# Mutations in an antibody Fv against a Eubacteriales protein

The target was the putative bifunctional signaling protein/50S ribosomal protein L9 from Eubacteriales, or possibly one domain of it.

Target sequence: MTAAQAADELLSLKGVKASFVVFPSGENVQMSARSLGEVNVQVILEALGGGGNSTTAGGRVENTDVETVKSRLLEAIDAYFEK

Starting Fv: VH: EVKLHQSGAELVNPGASVKISCKAPGYISTLRAIEWVKQRPGHGLEWIGEIFARVNYTNYNEKFKDKATFTADTSSNTAYMQLSSLTSDDSAVYYCAKRGIRYWGQGTTVTVSS VL: DIELTQSPSSMYASLGERVTITCKASQDISKYLNWFQQKPGKSPKTLIYHASNLMDGVPSRFSGSGSGQDYSLIISSLEFEDMGIYYCLQRYKLPYTFGGGTKLELK

Here is the predicted structure of the unmutated complex.
């Protein structure tokens, strides 16, 4: 994975005080999330089989592609903010 | 649940473009996608792609990457699909859908004249 | 692309019969499968999402089951209003794909 690929996989969401990185790792896709504490990234990543703590979370989705994981991640973020 | 409302039927000439609208009040500003589906008699259903309007993120089925272009206008709560370089193969009913294709629009029939 | 094969392609059934429609995926799709019904001239209506979750307002005679590659839609007791074409849709991996449909007609 190159630095350009890592930058391309970063999700920067206005109004969401958290950052998410999605990148390929062989036939799998890795996820990493960070926040300052207002957004519980653990809850978000648990929806995709990941984990961690409220400010730092990660995970892996097996046998998939970055586009599929980005789509699922966006849905998980939306579900987290849904009332 | 707010219904999706699509623009009306289109009769168009080969080689032209058409822009189909999908009004989704309160939905376009969310992080969720509007998805587009093509249905032709005898050819079943095909997923065209999706747009997450709030973050300007799109995924296209490779089959339609040079045919369809998605846009959205959050102020009017409307998603759009433009189909270009129309041929008879593009004559179909086109649906927008939301919440992981659990809610469907009423469909827009596009007929490309011969 | 993940291929979905529905069986049967068409069938006749009598009122009150138990109807089973199957959808086989070309790979494991981990229950990322929806079922929907389409009546002539109408837009599709989703019945079941994530293999087994019934949409609000869908009669309890409809149910879904399955895992891995093999999924089923079941109508426990067929009603007049259940005639139409049934489709499965996988949402496991892009591009999302549909089954070819199963036409259900009254015997």

All structures and outcomes were computed rather than measured, with each verdict resting on how a structure prediction model scored the interface.

## CDR-H2 and the neighboring loops

Variant 1 combined H:E50S and H:R54W in CDR-H2 with L:L94D in CDR-L3 (H: and L: mark the binder's heavy and light chains, each numbered sequentially; target residues have no prefix). H:E50 had hydrogen-bonded to S71 and H:R54 to the backbone of K14, while L:L94 had rested against E67 and T68, with a backbone hydrogen bond to T68. The variant was predicted to bind far worse than the starting design. The model could not place it reliably. An aspartate near the acidic D65 and E67 may have been repelled, but the loss of two heavy-chain hydrogen bonds could also have contributed.

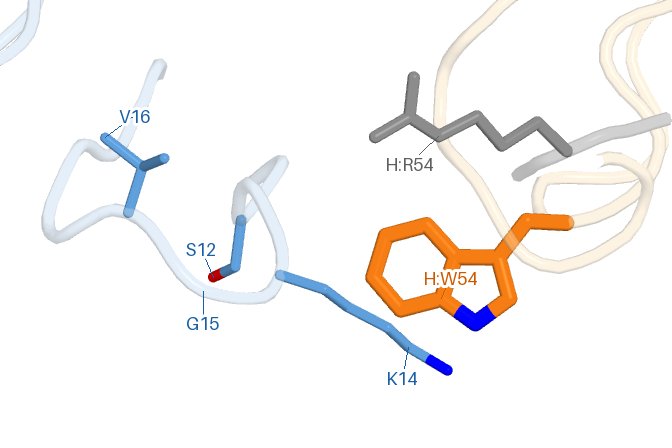
H:R54W near S12, K14, G15 and V16, with the old side chain in gray, the new one in orange and target residues in blue. Only one of the repeated predictions is pictured each time, with dashes for its possible hydrogen bonds; the text follows the consensus of the predictions, so the two can differ.

Variant 2 carried H:R54F alone, replacing the arginine that reached the K14 backbone. It was inferior to the starting design by the score. The phenylalanine made no consistent contact with the target, probably because its ring could not donate a hydrogen bond as arginine had.

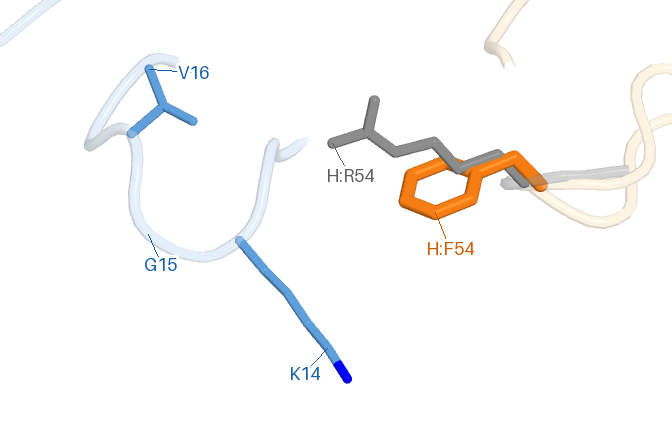
H:R54F beside target residues K14, G15 and V16.

Variant 3 introduced H:R32K, H:E50N and L:Y96T. In CDR-H1, H:R32 had lain against D78 and formed salt bridges with D78 and E82; H:E50 had bonded to S71, which L:Y96 in CDR-L3 only grazed. By the model, this variant was far less likely to bind than the starting design. No dependable complex emerged, so the contacts could not show which mutation was responsible.

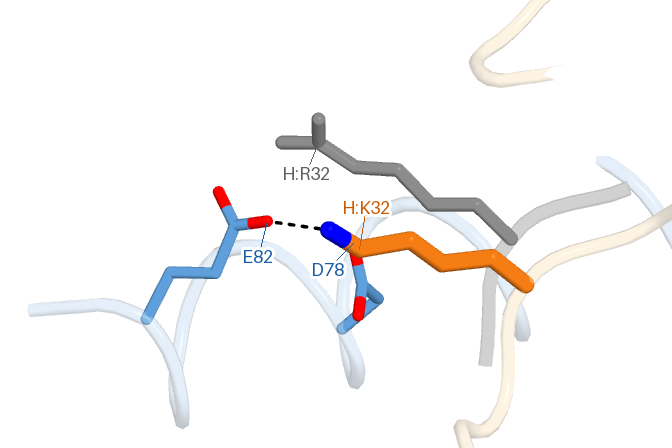
H:R32K with target residues D78 and E82.

## The helix from E67 to E82

Variant 4 made the single mutation L:L94N, where leucine had leaned on E67 and T68 and shared a backbone hydrogen bond with T68. It was predicted to bind better and became the running best. L:N94 kept that bond and added a backbone hydrogen bond to D65, in the loop before the helix. Elsewhere, H:Y57 gained a hydrogen bond to the E67 backbone, L:Q27 gained one to the N63 backbone, and L:Y92 settled against V61. A small, neutral, polar residue apparently suited this acidic edge better than a hydrophobic one.

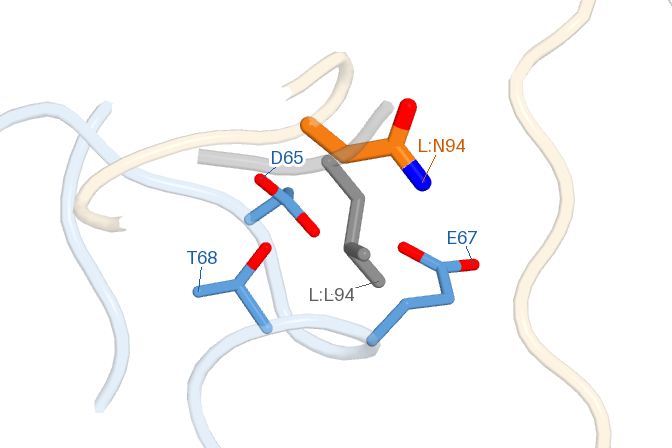
L:L94N among target residues D65, E67 and T68.

Variant 5 added H:R32K, H:E50L and H:Y57H to that design. H:R32 had paired with D78 and H:E50 with S71, while H:Y57 in CDR-H2 had covered K70 and L74 and bonded to the E67 backbone. The score was essentially unchanged, and the mutations were not kept. H:K32 formed salt bridges with D78 and E82, H:L50 only brushed S71, and H:L31 lost its backbone hydrogen bond to D78. H:H57 lay against E67, K70 and L74 and hydrogen-bonded to S71, perhaps compensating for the missing glutamate. Since lysine was tolerated here, H:R32K alone seemed unlikely to explain variant 3.

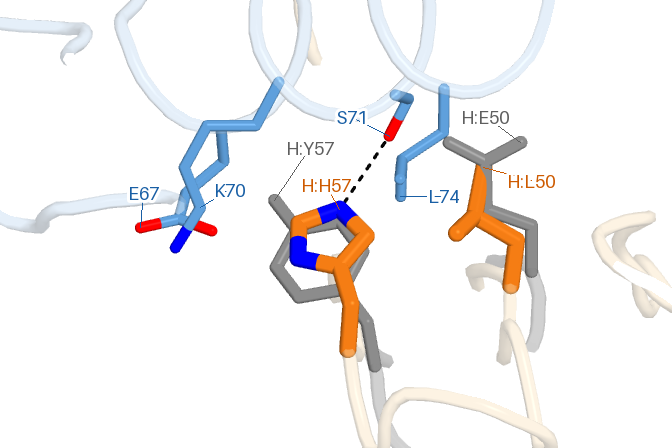
H:Y57H and H:E50L with target residues E67, K70, S71 and L74.

In variant 6, H:R32L replaced the salt-bridge partner of D78, and H:F52M replaced a CDR-H2 ring seated on S71 and L74. Predicted binding was far worse than for the running best. The model found no trustworthy arrangement of the complex, plausibly because a charge pair and a flat hydrophobic contact had been removed together.

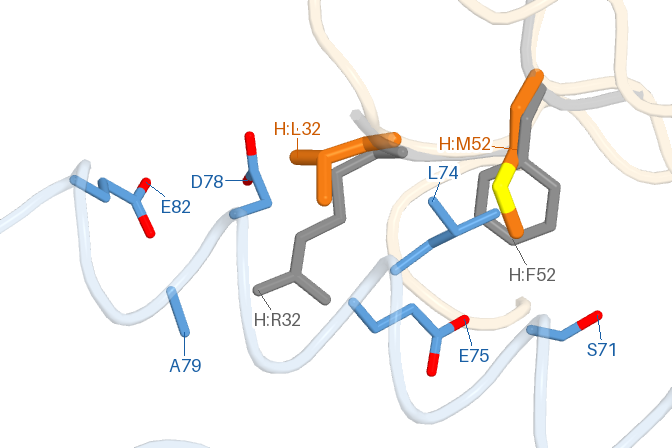
H:R32L and H:F52M, superimposed on the earlier design's pose, near S71, L74, D78 and E82.

## The V61–T64 segment and R72

Variant 7 carried L:Y92E in CDR-L3. The tyrosine had contacted V61, E62, T64 and R72, hydrogen-bonded to the E62 backbone, and made backbone hydrogen bonds to T64 and R72. By the score, the variant was far inferior to the running best. Its position on the target was uncertain. Glutamate presumably gave up the ring's broad packing surface while bringing a negative charge close to E62.

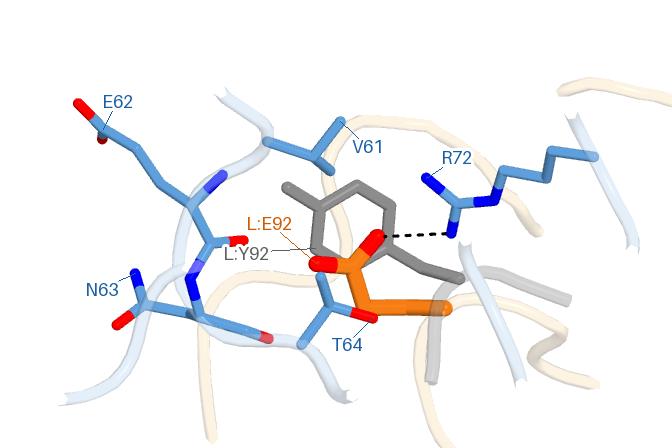
L:Y92E with target residues V61, E62, N63, T64 and R72.

Variant 8 changed the same tyrosine through L:Y92F, together with H:I28F in CDR-H1 and H:I101L in CDR-H3, where neither isoleucine had made a lasting target contact. The model rated it more likely to bind, and all three mutations entered the running best. L:F92 packed against N63 and T64 and retained the backbone hydrogen bonds to T64 and R72, while the two heavy-chain residues still had no regular partner. The bonds to the E62 backbone and from L:Q27 to N63 disappeared, as did the packing of L:Y96 on T68 and a potentially repulsive approach of H:E35 to E75. The tyrosine hydroxyl thus seemed dispensable, although the contacts did not clearly explain the gain or tie it to one mutation.

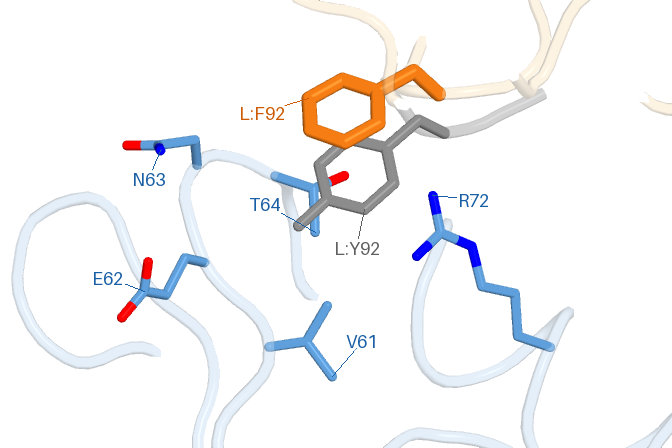
L:Y92F beside the target's V61–T64 segment and R72.

Variant 9 paired H:R99N in CDR-H3 with L:Y32F in CDR-L1. H:R99 had made no persistent target contact, whereas L:Y32 had rested on R72. The pair proved superior by the score and was carried forward. L:F32 stayed on R72, and L:Q27 regained its bond to the N63 backbone. However, L:F92 lost its N63 contact and its backbone bond to R72, H:N59 no longer packed against E67, and H:E35 and H:E50 both came near the like-charged E75. These mixed changes offered no clear reason for the gain, and neither mutation was tested alone.

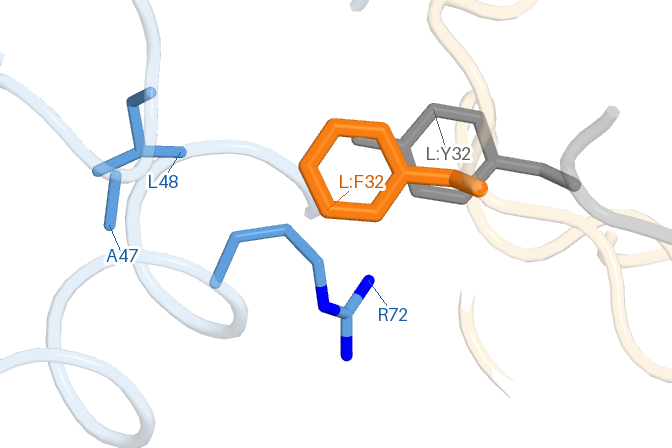
L:Y32F with target residues A47, L48 and R72.

## CDR-L3 and the heavy-chain loops along the helix

Variant 10 combined H:Y57F and L:N94P. H:Y57 had touched K70 and bonded to the E67 backbone, and L:N94 had made backbone hydrogen bonds to D65 and T68. The model judged it far less likely to bind than the running best. No reliable binding mode was found. Proline lacks an amide hydrogen and constrains the backbone, so it may have disrupted the bonds at L:N94, though the loss of the H:Y57 hydroxyl could not be excluded as a cause.

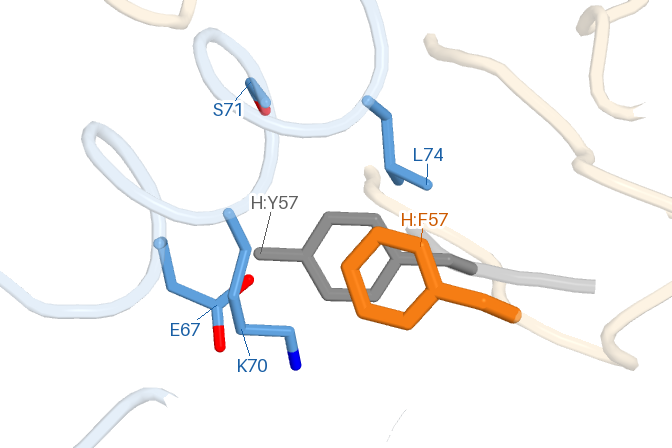
H:Y57F near target residues E67, K70, S71 and L74.

Variant 11 exchanged three aromatic residues through H:F52L, L:F92R and L:Y96Q. H:F52 had sat on S71 and L74, and L:F92 on V61 and T64, with a backbone bond to T64. In the running best, L:Y96 lay against T68 and hydrogen-bonded to R72. The variant was predicted to bind far worse. It could not be positioned with confidence, suggesting that at least one of these rings supplied packing that its replacement could not.

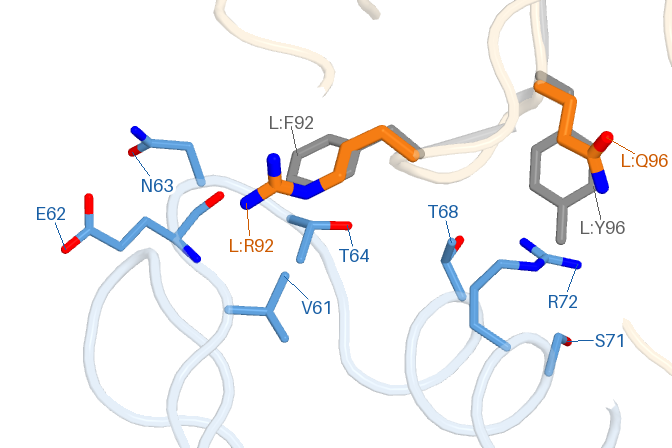
L:F92R and L:Y96Q, overlaid on the earlier design's pose, near V61, T64, T68 and R72.

Variant 12 contained H:L31S and L:F92L. H:L31 in CDR-H1 had packed against I77 and D78, and L:F92 against V61 and T64. The result was inferior to the running best by the score. Both positions kept their backbone hydrogen bonds, to D78 and T64 respectively, but lost their packing, while H:F52 gained a contact with E75. The smaller side chains probably buried too little surface at one or both sites.

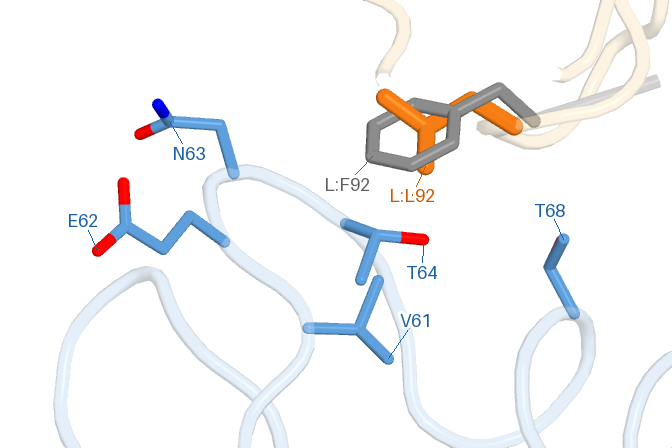
L:F92L with the target's V61–T64 segment and T68.

Variant 13 made one CDR-H2 mutation, H:N59Y, at an asparagine that had only lightly touched E67, T68 and S71. Binding became far less likely, by the model. No well-defined complex was obtained, possibly because the space beside the helix was too narrow for a tyrosine ring.

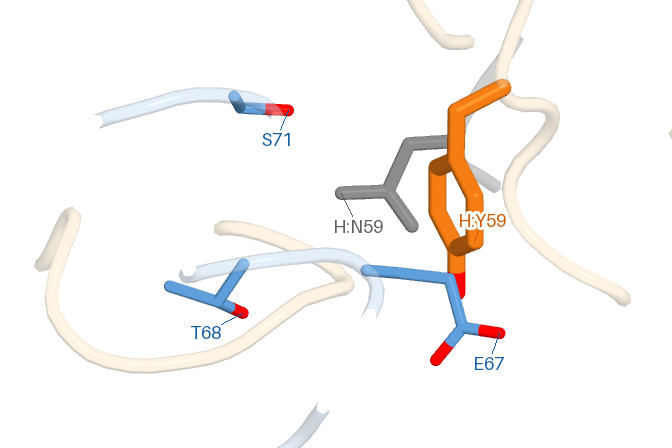
H:N59Y beside target residues E67, T68 and S71.

Variant 14 introduced H:Y57L and H:T58I. H:Y57 had contacted K70 and bonded to the E67 backbone, whereas its neighbor H:T58 had no stable target contact. Predicted binding stayed about level, and the running best was retained. H:L57 still packed against K70 but lost the hydrogen bond. H:N59 gained packing on E67 and a hydrogen bond to S71, and H:E50 was no longer close to E75, changes that may have offset that loss.

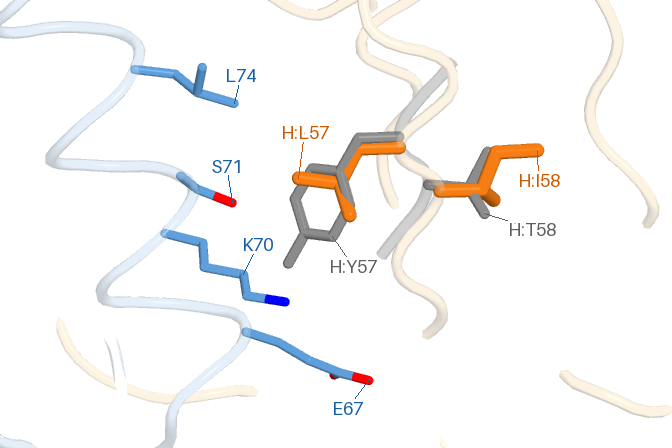
H:Y57L and H:T58I with target residues E67, K70, S71 and L74.

## The charged patch at R72, E75 and D78

Variant 15 brought together H:R32N, H:Y57Q and L:R91N. H:R32 had touched E75 and formed a salt bridge with D78, and H:Y57 had engaged E67 and K70. L:R91 in CDR-L3 had formed a salt bridge with E75 while lying against the like-charged R72, to which it made a backbone hydrogen bond. This combination was far inferior to the running best by the score. The model gave no credible placement, and removing two positive charges opposite the acidic helix was a plausible cause, though not an isolated one.

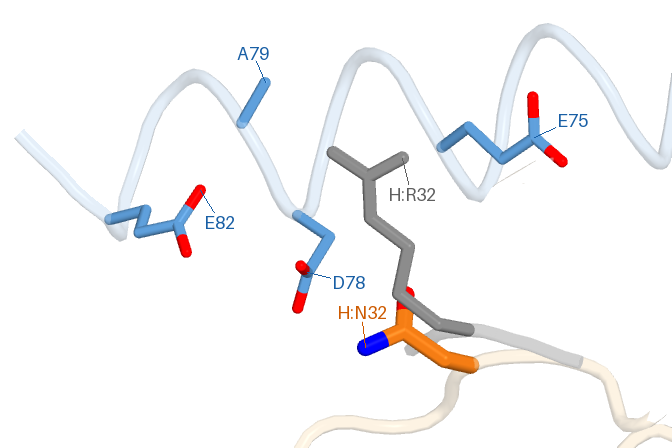
H:R32N, superimposed on the earlier design's pose, near E75, D78, A79 and E82.

Variant 16 carried only L:R91D, reversing the charge of the residue that contacted R72 and E75. It was predicted to bind worse than the running best. L:D91 preserved the packing and backbone bond to R72, but the salt bridge with E75 gave way to a close pair of negative charges. Complementing E75 therefore appeared to matter more here than complementing R72.

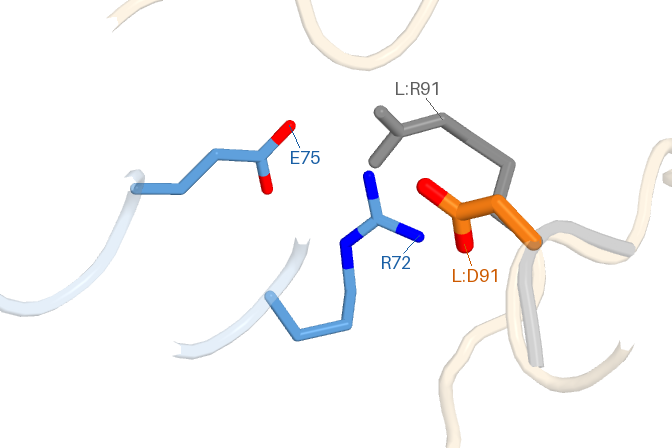
L:R91D with target residues R72 and E75.

## The interface as a whole

The best design overall was variant 9, which carried H:I28F, H:R99N, H:I101L, L:Y32F, L:Y92F and L:L94N. It was predicted to bind far better than the starting design, and its interface was modelled with confidence.

Final Fv: VH: EVKLHQSGAELVNPGASVKISCKAPGYFSTLRAIEWVKQRPGHGLEWIGEIFARVNYTNYNEKFKDKATFTADTSSNTAYMQLSSLTSDDSAVYYCAKNGLRYWGQGTTVTVSS VL: DIELTQSPSSMYASLGERVTITCKASQDISKFLNWFQQKPGKSPKTLIYHASNLMDGVPSRFSGSGSGQDYSLIISSLEFEDMGIYYCLQRFKNPYTFGGGTKLELK

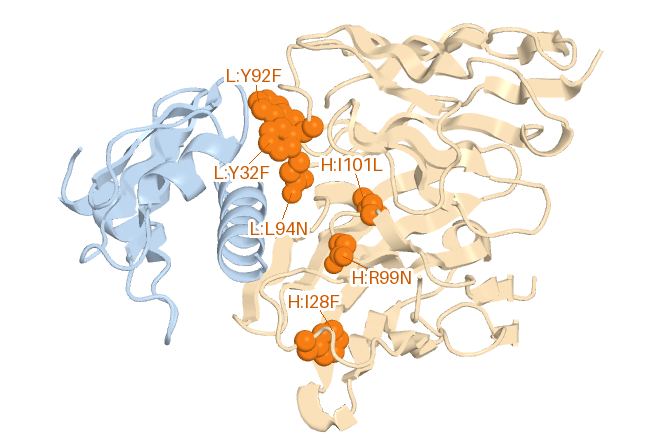
The whole final complex, with the target in pale blue, the binder in pale orange and side chains that differ from the start as orange spheres.

The predictions favored a binder that covered both the E67–E82 helix and the strand and loop before it. They favored positive side chains at H:32 and L:91, opposite D78 and E75, and hydrophobic packing from leucine at H:31 and phenylalanine at H:52, against I77 and L74. In the light chain, the preferred design placed aromatic rings at L:32, L:92 and L:96 against R72, V61, T64 and T68, with a neutral asparagine at L:94 making backbone bonds to D65 and T68. Single mutations supported the preferences at L:91, L:92 and L:94, and for arginine over phenylalanine at H:54, although H:R54 was not among the final contacts. The other preferences rested on contacts and combined mutations.

H:50 and H:57 were more permissive, accepting substitutions in variants where S71 had a hydrogen-bond partner and K70 stayed covered. The predictions argued against acidic residues at L:91 or L:92 and a bulky ring at H:59. With less certainty, they also disfavored aspartate or proline at L:94, and stripping several packing groups or positive charges from the interface at once.